# Substitutions in a minibinder against carbamoyl phosphate synthase

The target is the MGS-like domain of the carbamoyl phosphate synthase large chain from Bifidobacterium animalis subsp. lactis.

Target sequence: GGLPTNGNVFISVNDTDKRQLPLFAVRLVELGFEIWATEGTASVLRRYGIESKIVDKIHSRVDTDPEHPIEIQHAAGSVGKNVVELIEEGQIDLILNTPNSRGSRSDGYSIRAAAIAADIPQYTTMTEFSAVLLAIEAVKKNDYEVMSIQEHSRELYEL

Starting binder sequence: MSARDELLERIRRLLARAFGPAGAEKAARIMRIIEAFLDDALARRGGTPEEAEAIVRRAMESLEYFEKLFEEGEDPSIIAKVYVWQVLALRHQ

The two are predicted to dock like this:
Amino acid sequence: GGLPTNGNVFISVNDTDKRQLPLFAVRLVELGFEIWATEGTASVLRRYGIESKIVDKIHSRVDTDPEHPIEIQHAAGSVGKNVVELIEEGQIDLILNTPNSRGSRSDGYSIRAAAIAADIPQYTTMTEFSAVLLAIEAVKKNDYEVMSIQEHSRELYEL
Amino acid sequence: MSARDELLERIRRLLARAFGPAGAEKAARIMRIIEAFLDDALARRGGTPEEAEAIVRRAMESLEYFEKLFEEGEDPSIIAKVYVWQVLALRHQ
Repeated sequence: GGLPTNGNVFISVNDTDKRQLPLFAVRLVELGFEIWATEGTASVLRRYGIESKIVDKIHSRVDTDPEHPIEIQHAAGSVGKNVVELIEEGQIDLILNTPNSRGSRSDGYSIRAAAIAADIPQYTTMTEFSAVLLAIEAVKKNDYEVMSIQEHSRELYEL
Repeated sequence: MSARDELLERIRRLLARAFGPAGAEKAARIMRIIEAFLDDALARRGGTPEEAEAIVRRAMESLEYFEKLFEEGEDPSIIAKVYVWQVLALRHQ
């Protein structure tokens, strides 16, 4: 296996990273990826006219009281599964998850563990992911369309 | 003035307003990329005058939407860069 050049990308970004997210998303769509995102991330993408499938958030703890189990509530319009379930089912090819808090850190551990087990690339910063997008664009440069895109993507990113 | 020229002039005016005199170099670099992507889309899919006009019209519709985002206070650098990619996408439509 190499770096994926198309397929399904899961994206969940913290509030700080949401400002830059649309720039990465339009590049991913142009490369042929389908974006799967948690509700908050999907909302940002929708504002910029970028489609995504909605993925449920992970519950970080199991209720230890067997008589009152945690009820899982799906986000409106979601696919009905969280990202760990989707990874285990082979539905995710690439992951961008930028954690920012204790709760996010716990979810990040679950995602990382699933990604390692499934041998799926996972990235946890926008800077790291920017380098990955440039690499994917470079791998596709033998496609004459991607060569032009790669040159302009680098210029746009550095602005 | 052709529809293409009207579109490019409107884009130029938006970028000048968004970035001001201090951002003129950045605006010019973005403008060159937009023009290159528009011309690529026209070369690929604008074989008849009707097809070329449709491409320009869709680019104008997208621009009008982004003008609204600018008025709502969205970051002009982000808006401009996303618009560049939306112009590129016209090669597929």

All structures and effects described here come from computation, not from experiment.

## Salt bridges to target R47 and E155

Q: If E to Y at position 72 goes into the starting binder, is the complex more or less stable?

A: Less stable, by prediction. Binder E72, on helix 3, forms a salt bridge with target R47, whereas Y72 finds no steady partner. Nearby binder E74 also loses its hydrogen bond to target Y48. Removing the negative charge probably unsettles this patch, and the starting design remains the running best.

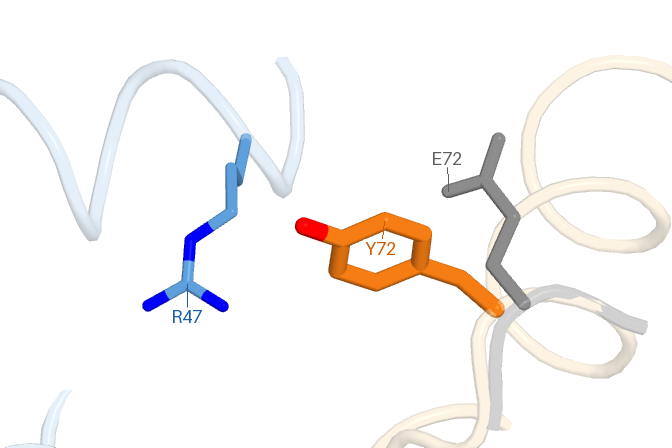
E to Y at binder position 72 beside target R47, with the old side chain gray, the new one orange and the target blue. Only one of the repeated predictions is pictured each time, with dashes for its possible hydrogen bonds; the text follows the consensus of the predictions, so the two can differ.

Q: How does R to Q at position 29 affect recognition of the target?

A: Predicted recognition looks essentially the same, so the substitution is not kept. On binder helix 2, Q29 replaces the salt bridge to target E155 with a hydrogen bond and still lies against target L159. A neutral polar contact seems an adequate stand-in.

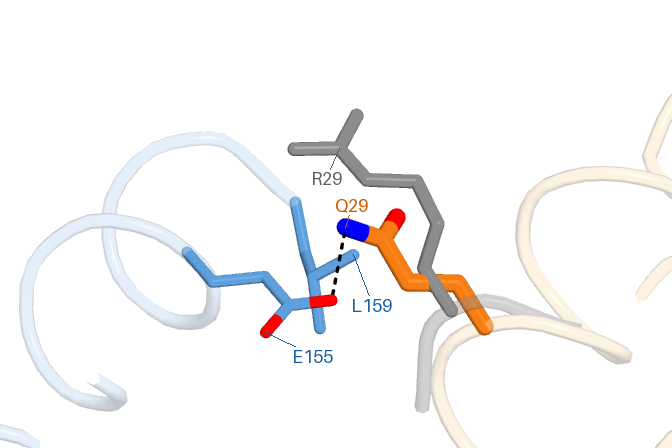
R to Q at binder position 29, with target E155 and L159.

## The hydrophobic surface around target V26 and Y48

Q: Does W to L at position 85 favour binding or disfavour it?

A: It disfavours predicted binding and is dropped. Binder W85, on helix 4, spans target V26, R27, E30, S153 and L156. With leucine, the binder cannot be placed reliably, perhaps because the smaller side chain cannot bridge so broad a surface.

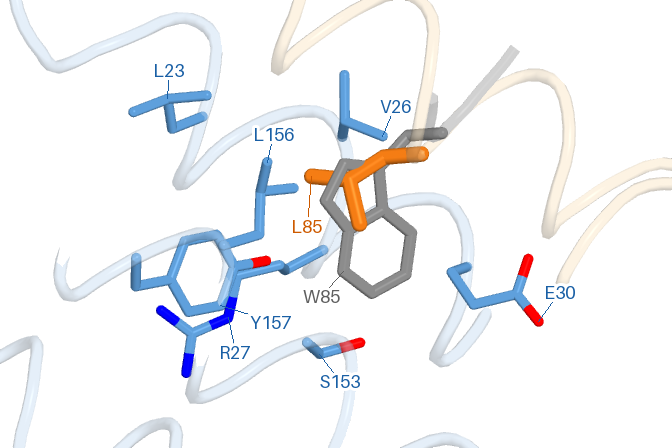
W to L at binder position 85, with target V26, R27, E30, S153 and L156.

Q: Is F to L at position 66 harmful or helpful to the complex?

A: Very helpful, by prediction, and this variant becomes the running best. Binder F66 rests against target Y48, while L66 has no steady contact in this model. Elsewhere, binder D40, Y65 and V82 gain contacts with target I149, G49 and L23, respectively, though some contacts with target R47 and Y48 disappear. The smaller side chain may let the binder settle better, but the contacts do not fully explain so large a gain.

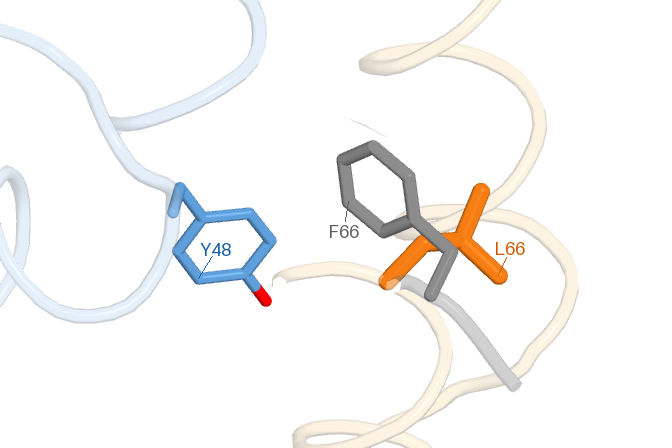
F to L at binder position 66, with target Y48.

Q: If R to N at position 32, K to W at 81 and V to I at 82 go in together, is the complex more or less stable?

A: Far less stable, as modelled, and none is kept. In the running best, binder R32 pairs with target E155, binder K81 lies along target L156 and L159, and binder V82 nestles among target P22, L23 and Y48. The variant has no dependable bound arrangement. Crowding at 81 and 82 is plausible, but so is an effect of the lost charges.

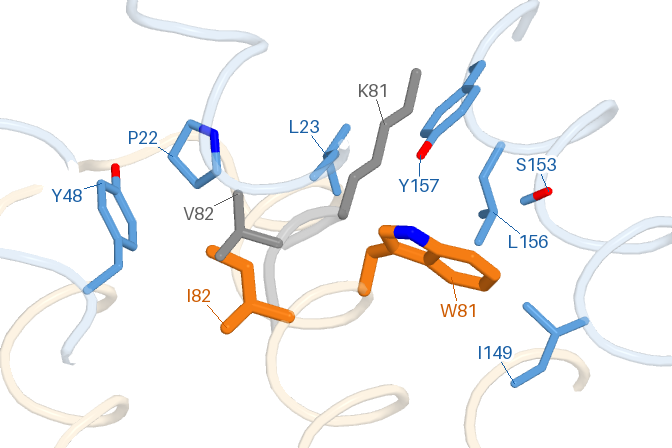
K to W at binder position 81 and V to I at 82, with target P22, L23, Y48 and L156.

Q: What do S to H at position 62, Y to V at 65 and W to Y at 85 do to recognition?

A: Predicted recognition improves, and all three enter the running best. Binder position 62 has no steady contact before or after, and V65 keeps touching target Y48 but not G49. Binder Y85 covers target L23, V26, R27 and L156, suggesting that an aromatic ring can do a job that leucine cannot. No single substitution can be credited with the gain.

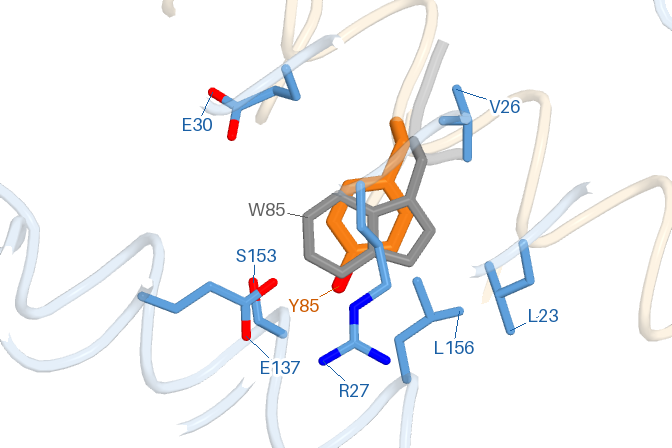
W to Y at binder position 85, with target L23, V26, R27 and L156.

## Binder helix 4 and its neighbours

Q: Does H to V at position 92 favour binding or disfavour it?

A: The prediction is that it disfavours binding, so H92 stays. This binder histidine hydrogen-bonds to both the side chain and the backbone of target E30. Valine has no polar group to replace those bonds and makes no lasting contact, which probably explains the loss.

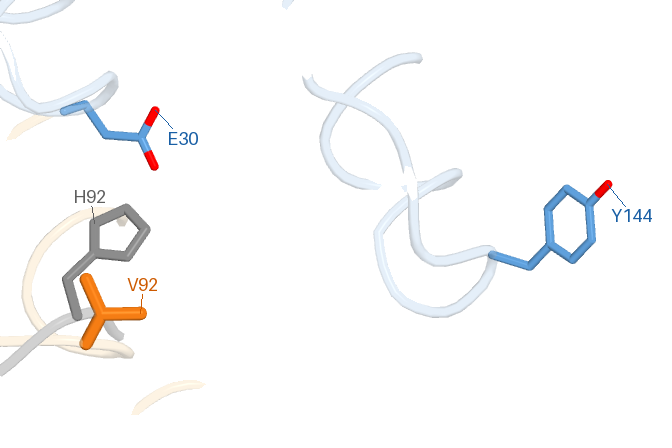
H to V at binder position 92, with target E30 and Y144.

Q: Is combining I to A at position 30, K to Q at 81 and L to R at 88 harmful or helpful?

A: Neither; it is computed to be roughly neutral and is not kept. Binder A30 only grazes target L159, and binder Q81 loses touch with it. Binder R88 turns leucine's contact with target E30 into a salt bridge and adds another to E137, but sits near the target's positive R27 and K141. Gains and costs may cancel.

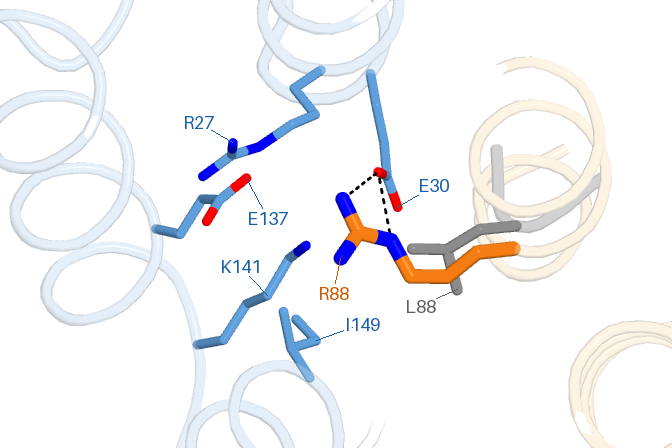
L to R at binder position 88, with target R27, E30, E137 and K141.

Q: If I to E at position 78 goes into the binder, is the complex more or less stable?

A: About equally stable in the prediction, so I78 stays. Binder I78 leans on target R19, whereas E78 only brushes target L23 and forms no salt bridge. New contacts elsewhere, including binder R32 pairing with target E155, may compensate.

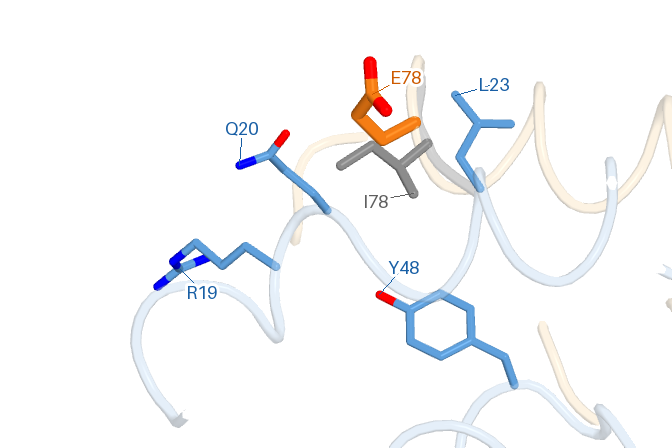
I to E at binder position 78, with target R19, Q20, L23 and Y48.

Q: How is recognition affected by A to E at position 24, F to H at 37 and K to P at 81?

A: Modelled recognition is essentially unchanged, and the running best stands. Binder position 24 makes no steady contact either way. Binder H37 gives up target I149 but adds a hydrogen bond to H152. Binder P81 retains lysine's contacts with target L23, L156 and L159, suggesting that a charge is dispensable there, although proline usually strains a helix.

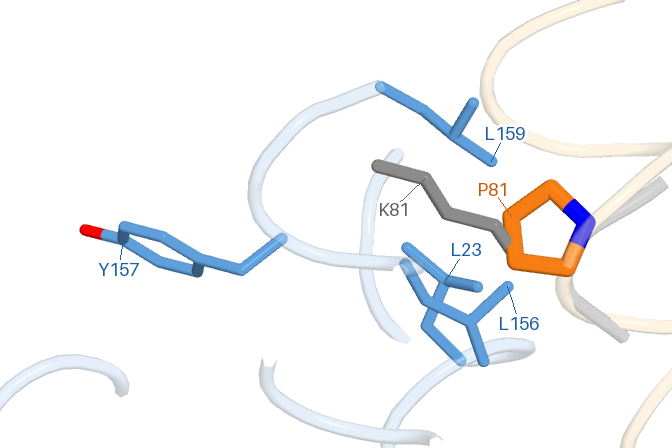
K to P at binder position 81, with target L23, L156, Y157 and L159.

Q: Do E to R at position 61, L to A at 69, F to H at 70 and L to R at 88 favour binding or disfavour it?

A: They favour predicted binding, and all four join the running best. Binder positions 61 and 70 have no steady target contacts, and A69 largely gives up leucine's hold on target R47 and Y48. Binder R88 trades packing against target E30 and I149 for a salt bridge to E30 and a hydrogen bond to Y157, this time without like charges close by. That may help, but the earlier neutral variant also carries R88, so its company may matter.

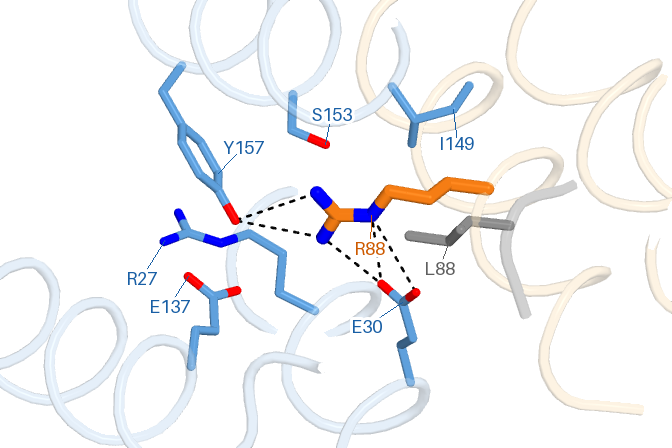
L to R at binder position 88, with target E30, I149 and Y157.

Q: Is the set of V to D at position 65, A to L at 69, E to R at 71 and R to L at 88 harmful or helpful?

A: Very harmful, by prediction, and it is discarded. Binder D65 loses valine's contact with target Y48, and binder L88 gives up the polar links to target E30 and Y157. Binder L69 regains target R47 and Y48, while binder position 71 stays out of contact. Both leucines appear in earlier running bests, so suspicion falls on placing a charge by the Y48 ring, though that change is not isolated.

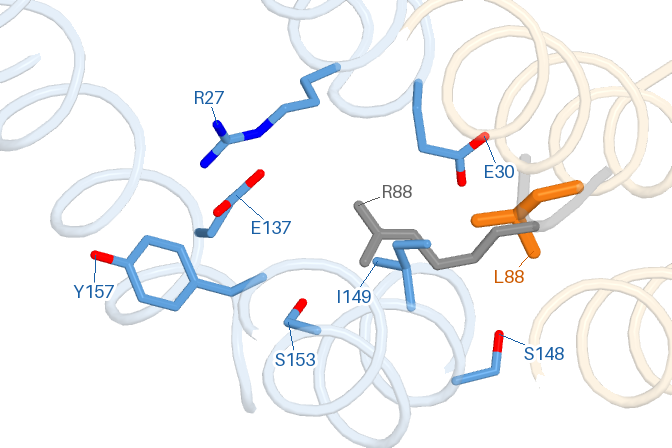
R to L at binder position 88, with target E30, I149 and Y157.

## Contacts around target E30 and Y48

Q: If K to E at position 81, Y to D at 85 and H to R at 92 go in, is the complex more or less stable?

A: It is predicted to be far less stable, and none is kept. Beforehand, binder K81 touches target L23 and L159, binder Y85 covers target V26, R27, L156 and Y157, and binder H92 bonds to target E30. Afterwards, the binder's placement is too uncertain to interpret. A small acid at 85 probably suits that largely hydrophobic patch poorly, although the other substitutions may contribute.

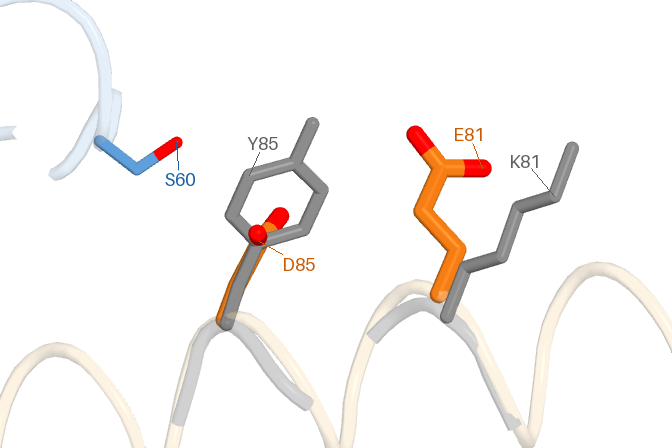
Y to D at binder position 85 and K to E at 81, with target S60 and the old binder overlaid on the new pose.

Q: What happens to recognition with I to R at position 79, Q to I at 86 and A to R at 89?

A: Predicted recognition suffers greatly, and the running best stands. Binder I79 touches target Y48, binder Q86 hydrogen-bonds to that residue's backbone, and binder A89 sits against target E30. No trustworthy complex emerges for the variant. The long arginines may not fit, and isoleucine's side chain cannot supply the hydrogen bond.

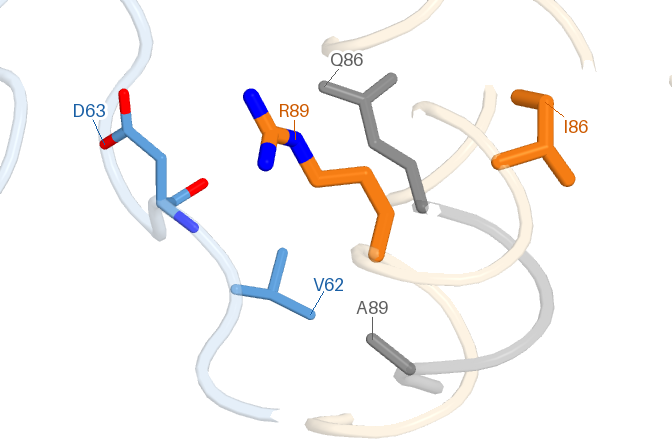
A to R at binder position 89 and Q to I at 86, with target V62 and D63 and the old binder overlaid on the new pose.

Q: Do R to Y at position 29, I to M at 79 and R to Y at 91 favour binding or disfavour it?

A: They disfavour it in the model and are dropped. Binder Y29 trades a salt bridge to target E155 for a hydrogen bond, and binder M79 scarcely reaches target Y48. Binder Y91 rests on target V146 and I149, giving up arginine's salt bridges to E30 and E145. Since Q29 makes a similar trade without evident cost, positions 79 and 91 are the likelier causes.

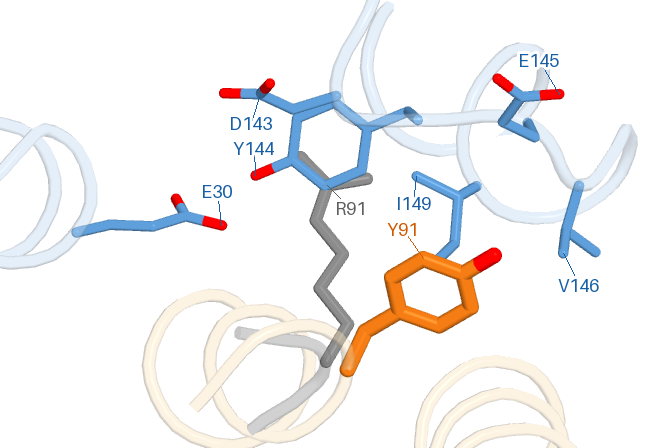
R to Y at binder position 91, with target E30, E145, V146 and I149.

## The whole interface

The best design overall is predicted to bind far better than the start. It carries E to R at position 61, S to H at 62, Y to V at 65, F to L at 66, L to A at 69, F to H at 70, W to Y at 85 and L to R at 88.

Final binder sequence: MSARDELLERIRRLLARAFGPAGAEKAARIMRIIEAFLDDALARRGGTPEEAEAIVRRAMRHLEVLEKAHEEGEDPSIIAKVYVYQVRALRHQ

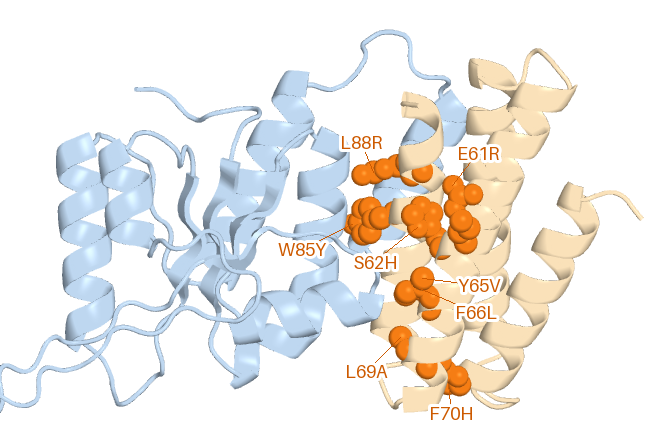
The final complex, with the target pale blue, the binder pale orange and side chains that differ from the start as orange spheres.

The predictions favour an interface carried by binder helix 4, with an aromatic ring at 85 over target V26, R27 and L156. Binder V82 and I79 supply hydrophobic contact with target Y48, and binder Q86 bonds to its backbone. On binder helix 3, modest hydrophobic side chains suit positions 65 and 66, both of which touch target Y48 in the final model. Leucine at 66 is the only gain shown in isolation.

Around this core, the predictions favour polar partners: binder R88, R91 and H92 facing target E30, and acids at binder 72 and 74 near target R47. Binder positions 29, 37, 78 and 81 appear to tolerate some change. The predictions argue against leucine at 85, tyrosine at 72 and valine at 92. Less certainly, because the substitutions come in groups, they also argue against acids at 65 or 85, extra bulk at 81 and 82, arginine at 79 or 89, and losing the polar contacts at 86 or 91.